The target is the molybdopterin synthase sulfur carrier subunit from Marinomonas: MAKIKVVYFASIKEMLGKDSEVIELDASLSVSDLKERLASQYAQPELASSKTKAAIDQEFARDGDIIDPLSVTEVAFFPPVTGG

The starting antibody Fv, with its heavy (HC) and light (LC) chains each numbered sequentially, is: VH: EVQLQQSGPELVKPGASVKISCKASGYTFADHAMHWVKQSHGKSLEWVGYTFLLAAHAGYNQKFKSKATLTLDNSSRTAYMELRSLTSEDSAVYYCVRIKRSSSGRTTFYWGQGTTLTVSS VL: DIKMTQSPSSMYASLGERVTITCKASQGIDNVLSWFQQKPGKSPKTLIYRASNLNDGVPSRFSGSGSGQDYSLTISSLEYEDMGIYYCLQHLNKPYTFGAGTKLELK

Co-folded model of the target and the binder:
């Protein structure tokens, strides 16, 4: 069982009413799996959207990328930059 | 290969502002945060803050929030740190740093060569 | 902010001597700690990442240990090229914080 910090920026932070939390993971999971877990926990289905961007340890992450709780310390979720 | 090339040394007067640049190559600039570190008196190291273009976010050490402004220009792959209202306390070597964590947990630090700022009265 | 207390601030040591430098964090940092060596006029160079992992190209006489709040860097047998300043960095929580540095000089 390992802990990671989840950080929320911009509208995601406002949607959840917090800027960060620590969660416990007992196994690796994909970014999309973590999105779905948090979307269910907060009853916020938009959080699981593919438009919700993620970063692992301050590096861009795709929905299929794996979060290994033994090597990852921080995951961030944020909205897309429009116009791009 | 990853390279961070910083602008040259600066000699400025108290009260002025300066903008230090850090040009990145060898990786996808927009996908990674850029960190800044101040080294005072050739020894003391302090984390200033970071920018992360993809998240449209800049985070600051509270100590530097009123002193520094961190920005990015993706088209030129250049990070900037602007320091304002300069005093002798701002004389230091400033580094840009990319911190990369691999999936295996390896952490790699890529440092710029440093920019010496001298504020002389 | 997590305070990193690094000891000693400076030391003299002889060739072949075992050298130990310590960093104590004001709270647990989950081994998210790196050790650096800096030579005059150069950028810091990573020796150890994640408390105990030797970075590529770093001689095996360097090792890192510790957990929780207490961390150490050890040079098993000091060499001429090991002179310089050593730093720890916790990069678990922002603001990231460095130890004050240890200047290592040859006796």
């Amino acid at each position: 069982m390992a802990k990671i910090k989840v950080v929320y920026f911009a509208s995601i932070k406002e949607m959840l009413g917090k800027d960060s939390e620590v969660i416990e993971l007992d196994a690796s999971l994909s970014v999309s799996d973590l999105k779905e877990r948090l979307a269910s926990q907060y009853a916020q289905p938009e959080l699981a959207s593919s438009k919700t961007k993620a970063a692992i340890d301050q590096e861009f992450a795709r929905d299929g990328d794996i979060i290994d709780p033994l090597s990852v310390t921080e995951v961030a979720f944020f909205p897309p930059v429009t116009g791009g | 290969e990853v390279q961070l090339q910083q602008s040259g040394p600066e000699l400025v007067k108290p009260g002025a502002s300066v903008k230090i640049s850090c040009k990145a190559s060898g990786y996808t600039f927009a996908d990674h945060a850029m960190h800044w570190v101040k080294q005072s008196h050739g020894k003391s190291l302090e984390w200033v803050g970071y920018t992360f273009l993809l998240a449209a976010h800049a985070g600051y050490n509270q100590k530097f929030k009123s002193k520094a402004t961190l920005t990015l220009d993706n088209s030129s792959r250049t990070a900037y740190m602007e320091l304002r209202s300069l005093t002798s306390e701002d004389s230091a070597v400033y580094y840009c740093v990319r911190i990369k964590r691999s999936s295996s947990g390896r952490t790699t630090f890529y440092w710029g060569q440093g920019t010496t700022l001298t504020v002389s009265s | 902010d997590i305070k990193m207390t690094q000891s000693p601030s400076s030391m003299y040591a002889s060739l072949g001597e075992r050298v130990t430098i310590t960093c104590k964090a004001s709270q647990g940092i989950d081994n998210v700690l790196s050790w650096f060596q800096q030579k005059p006029g150069k950028s810091p160079k990573t020796l150890i990442y994640r408390a105990s992992n030797l970075n590529d190209g770093v001689p095996s006489r360097f090792s890192g240990s510790g957990s929780g709040q207490d961390y150490s860097l050890t040079i098993s047998s000091l060499e001429y090229e090991d002179m310089g300043i050593y730093y720890c960095l916790q990069h678990l929580n922002k603001p990231y914080t460095f130890g004050a540095g240890t200047k290592l000089e040859l006796k």

All structures and all effects of sequence changes described here are computed predictions, not measurements.

Q: HC A55, in CDR-H2, rests against target F9 and F78. Is it true that HC A55V would leave predicted binding unaffected?

A: No, predicted binding drops, and the starting design remains the incumbent. The variant cannot be placed reliably on the target, so no contacts explain the loss.

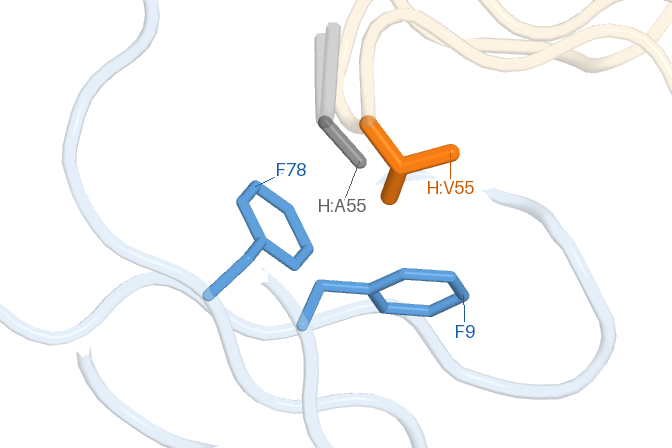
HC A55V beside target F9 and F78, with the old side chain gray, the new one orange and target residues blue. The close-ups each come from a single predicted structure, whose polar contacts are dashed; some don't hold up in repeat predictions, and the text doesn't count them.

Q: HC D31, in CDR-H1, lies against target F60, and their backbones share a hydrogen bond. Could HC D31N cost the binder some of its modelled grip?

A: No, the modelled grip stays about as before, and the change is not kept. Asparagine preserves both contacts, which suggests that the negative charge matters little here.

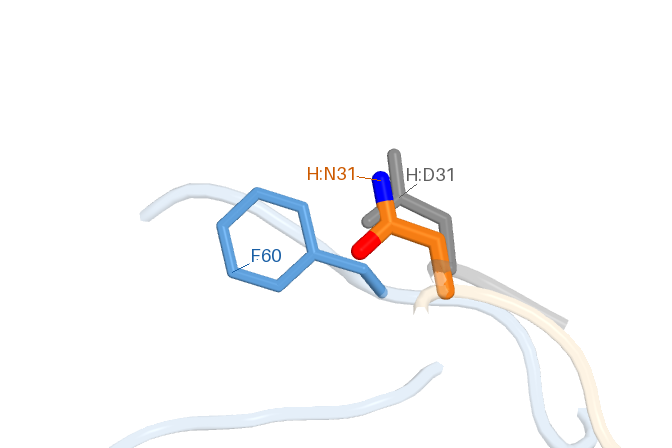
HC D31N next to target F60.

Q: HC A55 touches target F9 and F78, and HC H57 also meets F9. Where does the prediction sort HC A55P/H57Y: stronger binder, weaker binder or no change?

A: Weaker binder, as predicted, so the incumbent stays. No dependable binding arrangement emerges. Proline may distort the loop or tyrosine may fit poorly, but this step cannot separate them.

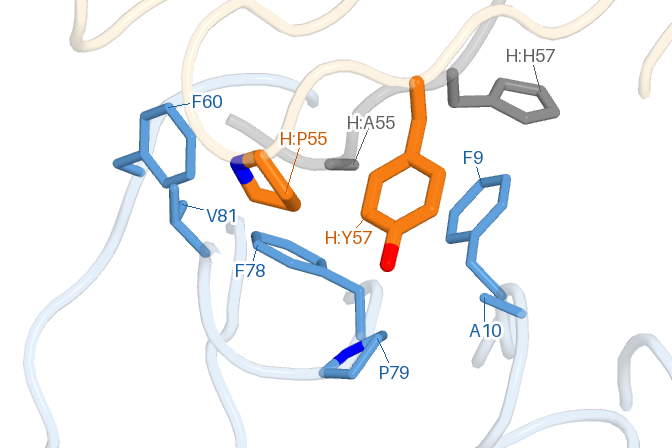
HC A55P/H57Y among target F9, F60, F78 and V81.

Q: HC A33 touches target Q58 and bonds with it backbone to backbone. HC R101 forms a salt bridge with target D57 and a hydrogen bond to the S71 backbone. Should HC A33H/R101T be considered a downgrade?

A: Yes, a predicted downgrade, and it is dropped. The variant's position on the target is uncertain. Crowding near the backbone bond and loss of the charge pair are both plausible causes.

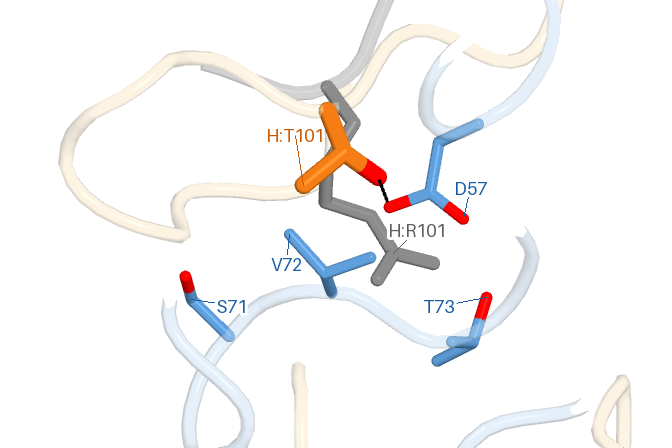
HC R101T with target D57, S71, V72 and T73.

Q: HC D31 meets target F60, HC A55 meets target F9 and F78, and LC D30 has no steady partner. Is predicted binding worse or better with HC D31G/A55V plus LC D30S?

A: Worse in the prediction, and nothing is kept. The complex is too uncertain to read. HC A55V alone is already unfavorable in this background, so the result says little about its companions.

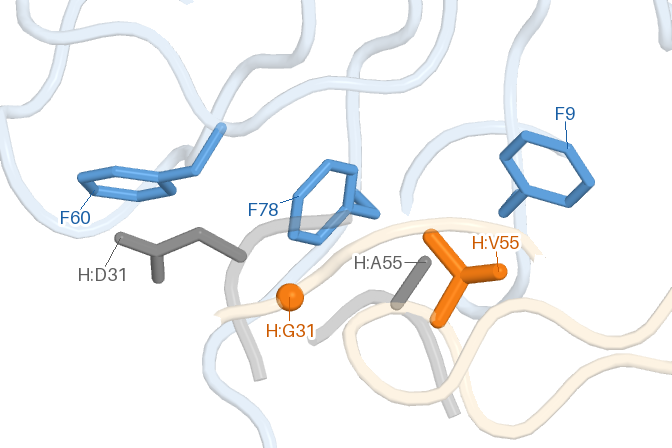
HC D31G/A55V near target F9, F60 and F78.

Q: HC I99, at the base of CDR-H3, makes no lasting contact with the target. In which direction does HC I99P shift predicted affinity?

A: Upward; affinity is expected to rise, and this becomes the incumbent. Proline only grazes target D57 and Q58, but new hydrogen bonds join HC T107 to target D57 and LC N93 to target K5. Meanwhile HC F52 leaves target F78, HC K100 loses its salt bridge to target E59, and LC R50 its bond to the target L70 backbone. Proline restricts the backbone, so it probably helps by shaping the loop.

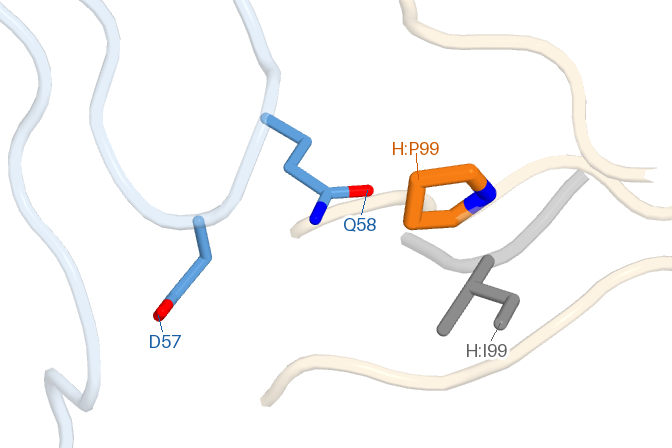
HC I99P beside target D57 and Q58.

Q: HC F52 lies against target A55 and Q58, HC P99 skims target D57 and Q58, and HC T107 hydrogen-bonds to that D57. Is it true that HC F52I/P99R/T107R would leave predicted binding unaffected?

A: No, predicted binding drops sharply, and the incumbent holds. No trustworthy complex is found. The step removes an aromatic ring, the helpful proline and a hydrogen-bonding hydroxyl together, and any of them could matter.

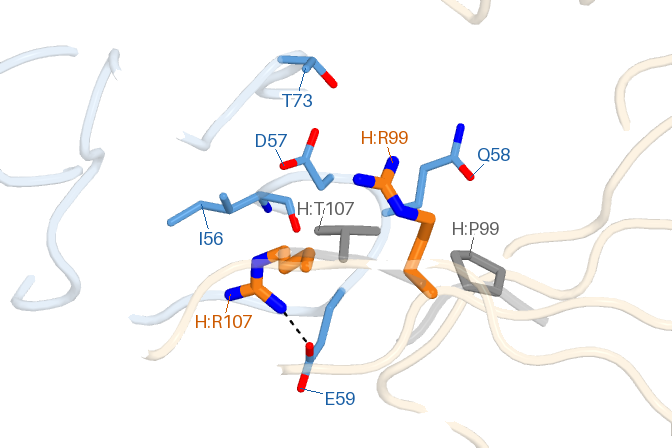
HC P99R/T107R with target I56, D57, Q58, E59 and T73.

Q: HC A55 sits against target F9 and F78, while HC A56 just reaches target V81. Could HC A55V/A56E cost the binder some of its modelled grip?

A: No, the modelled grip tightens, and both changes are carried forward. Valine keeps both aromatic partners, and glutamate settles against target V81. Farther off, framework residue LC Y49 gains hydrogen bonds to target D57 and T73. Valine alone is unfavorable in the starting design, so its effect may depend on HC E56 or HC P99; neither new change can claim the gain alone.

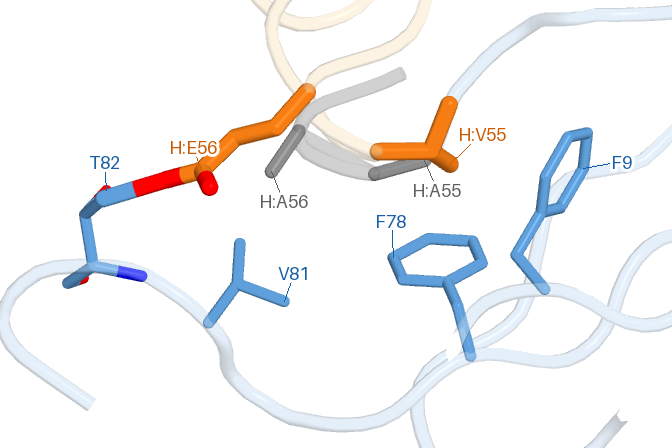
HC A55V/A56E with target F9, F78, V81 and T82.

Q: HC D31 still touches and bonds with target F60, HC A58 has no regular partner, and LC D30 now lies against target K3. Where does the prediction sort HC D31G/A58T plus LC D30S: stronger binder, weaker binder or no change?

A: Stronger binder by prediction, and all three join the incumbent. HC G31 keeps the backbone bond but gives up the packing against target F60, HC T58 finds no steady partner, and LC S30 still meets target K3. These contacts do not explain the gain.

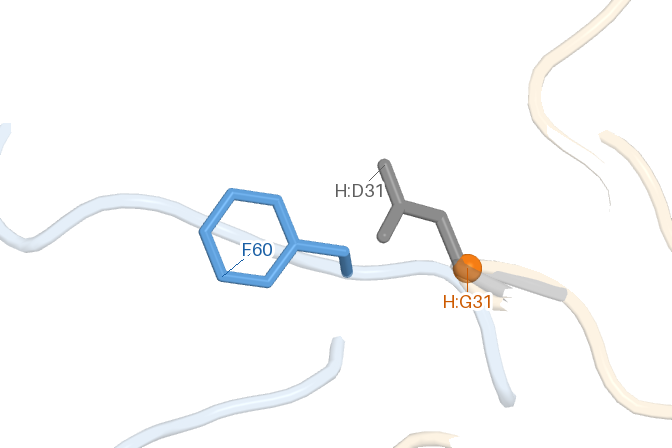
HC D31G next to target F60.

Q: In the incumbent, HC K100 again forms a salt bridge with target E59, LC S30 touches target K3, and LC N93 hydrogen-bonds to target K5. Should HC K100H plus LC S30D/N93Q be considered a downgrade?

A: Yes, a large predicted downgrade, and it is discarded. HC H100 and LC Q93 only brush their partners, while LC D30 still meets target K3. Losing the salt bridge and the K5 bond probably outweighs new hydrogen bonds from HC H32 to target E59 and from the HC G105 backbone to target S71.

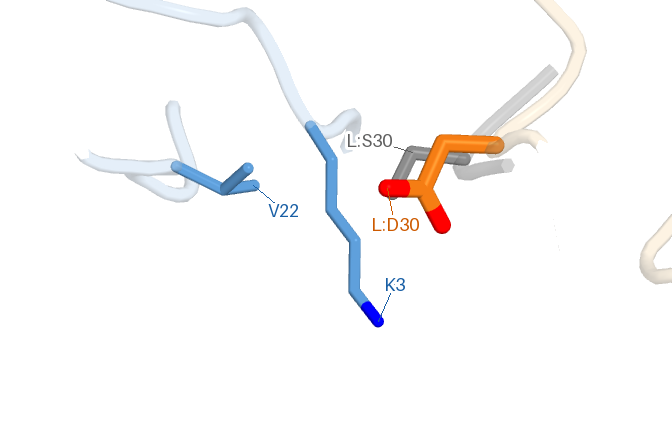
LC S30D near target K3 and V22.

Q: LC S30, in CDR-L1, rests against target K3. Is predicted binding worse or better with LC S30K?

A: Much worse in the prediction, so serine stays. The lysine meets target V22 instead of K3, and LC R50 loses its packing against target L70. Repulsion between the two positively charged lysines is a likely reason.

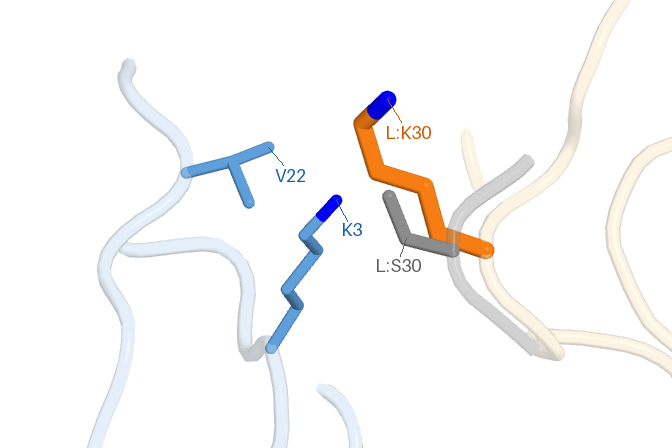
LC S30K near target K3 and V22.

Q: HC V55 contacts target F9 and F78. In which direction does HC V55Y shift predicted affinity?

A: Neither direction; expected affinity is about unchanged, and valine stays. Tyrosine keeps both partners and adds target A55 and A76, while HC E56 gains hydrogen bonds to target T82. However, HC F52 leaves target A55 and HC K100 loses its salt bridge. There is room for a ring, but the gains and losses appear to cancel.

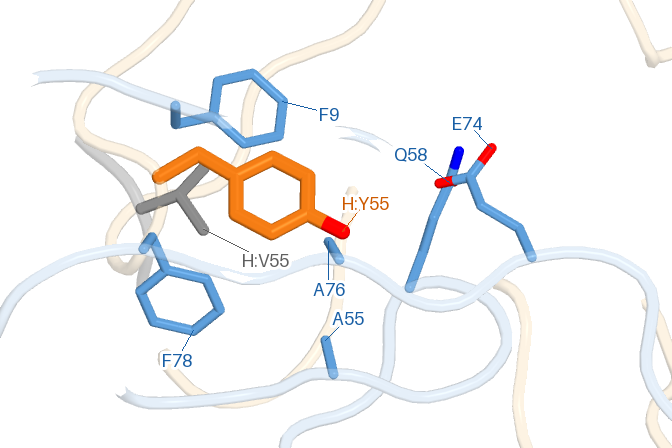
HC V55Y among target F9, A55, A76 and F78.

Q: HC H32 leans on target E59, and HC A33 touches target Q58 and bonds to its backbone. Is it true that HC H32N/A33T would leave predicted binding unaffected?

A: No, predicted binding drops, and the pair is not kept. Both residues retain their contacts, and each adds a hydrogen bond to its partner. Nearby, HC F52 trades target Q58 for F78. The contacts do not readily explain the loss, though a new hydrogen bond may gain little when it replaces one to water.

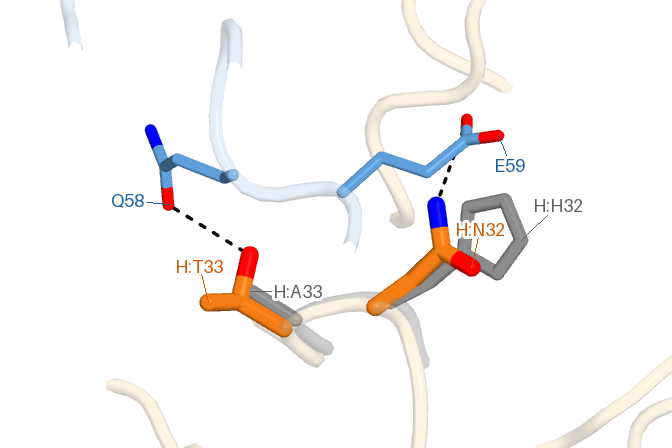
HC H32N/A33T with target Q58 and E59.

Q: HC E56 touches target V81, while LC L92 lies along target K5 and bonds to it through its own backbone. Could HC E56W plus LC L92D cost the binder some of its modelled grip?

A: Yes, the modelled grip loosens greatly, and the incumbent stands. Tryptophan reaches target V81 and G84. Aspartate keeps the backbone bond but loses the packing, LC N93 lets go of target K5, and LC S30 of target K3. Lysine's hydrocarbon stem may suit leucine better than a short acid, although tryptophan could share the blame.

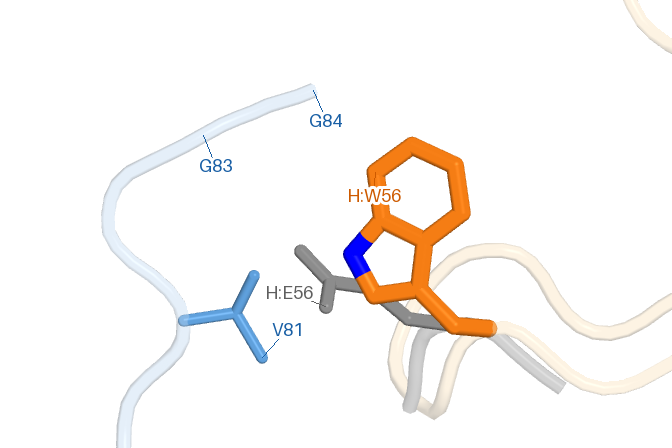
HC E56W beside target V81, G83 and G84.

Q: HC G31 bonds to the target F60 backbone, and HC Y50 grazes target F9 and Q58. LC R50 hydrogen-bonds to the backbone of target K3, P69 and V72 and lies across L70, S71 and T73. Is predicted binding worse or better with HC G31D/Y50S plus LC R50L?

A: Far worse in the prediction, and none is retained. HC D31 regains packing against target F60, and HC S50 has no steady contact. LC L50 still touches target S71 and T73, but its side chain cannot donate arginine's hydrogen bonds. That is the likeliest cause, though it is not tested alone.

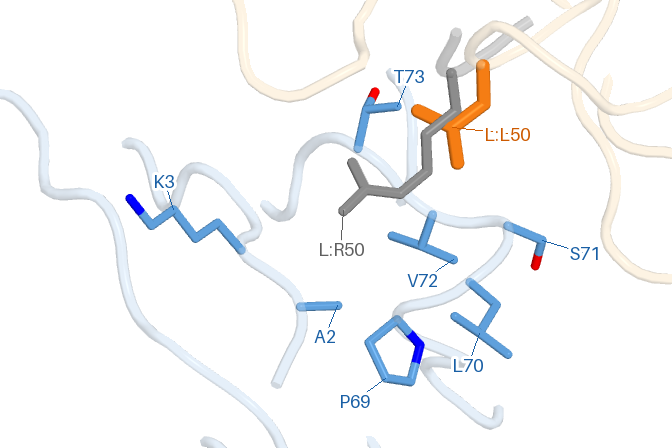
LC R50L with target K3, P69, L70, S71, V72 and T73.

Q: HC G31 and HC A33 bond to the backbones of target F60 and Q58, and the side chains of HC A33 and LC L92 rest on target Q58 and K5. In which direction does HC G31T/A33G plus LC L92A shift predicted affinity?

A: Downward; expected affinity falls steeply, and the incumbent is unchanged. HC T31 loses the backbone bond and only skims target Q58, E59 and F60. HC G33 and LC A92 keep their backbone bonds but lose their packing. Each loss may contribute.

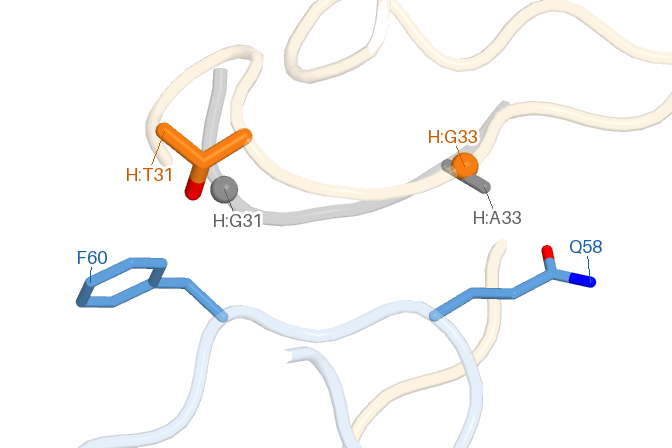
HC G31T/A33G beside target Q58 and F60.

Q: HC H32 lies against target E59, and HC T107 touches and hydrogen-bonds to target D57. Should HC H32L/T107Y be considered a downgrade?

A: Yes, a predicted downgrade, and it is set aside. Tyrosine spreads over target I56, D57, S71 and V72 without the hydrogen bond. Leucine touches target E59 and F60 and takes over the Q58 backbone bond from HC A33. This suggests that CDR-H1 slips, and that broader contact does not repay the disturbed polar pairings.

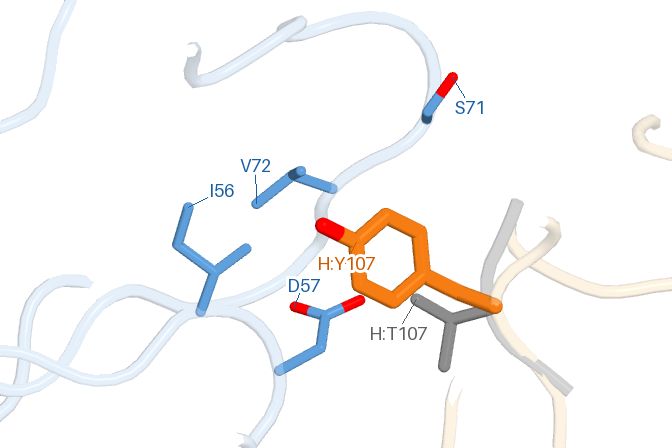
HC T107Y among target I56, D57, S71 and V72.

Q: HC R101 now rests on target I56 and bonds through its own backbone to target E59. Is it true that HC R101L would leave predicted binding unaffected?

A: No, predicted binding drops a long way, so arginine stays. Leucine preserves the backbone bond but loses target I56, and LC R50 loses its bond to the target V72 backbone. Arginine's reach, and perhaps its charge near acidic target residues, may help seat both chains.

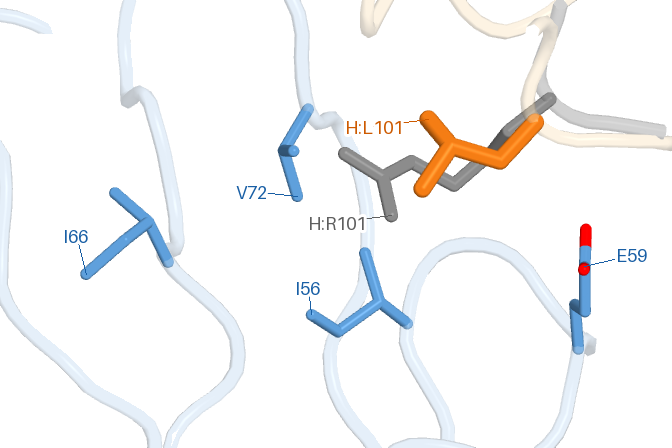
HC R101L with target I56, E59, I66 and V72.

The best design carries HC D31G/A55V/A56E/A58T/I99P and LC D30S. It has a confidently modelled interface and is predicted to bind far better than the start. Its sequence is: VH: EVQLQQSGPELVKPGASVKISCKASGYTFAGHAMHWVKQSHGKSLEWVGYTFLLVEHTGYNQKFKSKATLTLDNSSRTAYMELRSLTSEDSAVYYCVRPKRSSSGRTTFYWGQGTTLTVSS VL: DIKMTQSPSSMYASLGERVTITCKASQGISNVLSWFQQKPGKSPKTLIYRASNLNDGVPSRFSGSGSGQDYSLTISSLEYEDMGIYYCLQHLNKPYTFGAGTKLELK

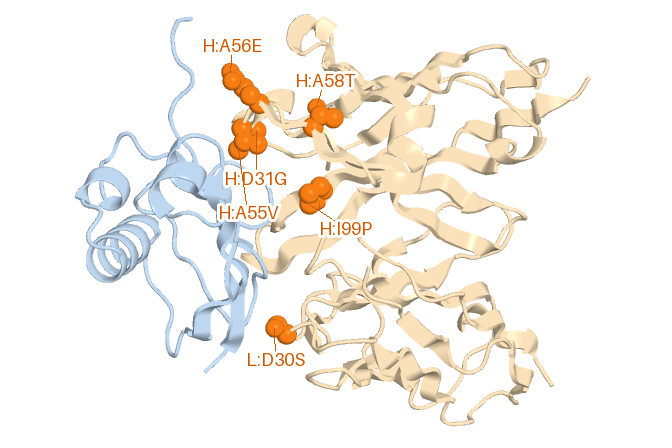
The whole final complex, with the target pale blue, the binder pale orange and side chains that differ from the start as orange spheres.

Q: What does this target want from a binder?

A: The predictions favor a precise polar fit along target D57 to F60. Small residues at HC 31 and 33 pair with the target backbone, HC H35 and LC Y96 hydrogen-bond to target Q58, HC T107 offers target D57 a hydroxyl, and HC K100 offers target E59 a positive charge. Single changes support proline at HC 99 and the long arginine at HC 101.

Alongside, they favor hydrophobic cover for target F9, A55, F60 and F78 from HC F52, L54 and V55, with HC E56 against target V81. Tyrosine does about as well as valine at HC 55. On the light chain, they favor LC R50 donating hydrogen bonds to the target backbone, LC Y49 bonding to target D57 and T73, and nonpolar LC L92 with polar LC N93 holding target K5.

They disfavor lysine at LC 30 beside target K3, leucine at HC 101, and combinations that strip away the polar anchors or their neighboring packing. Extra contacts alone do not reliably improve predicted binding.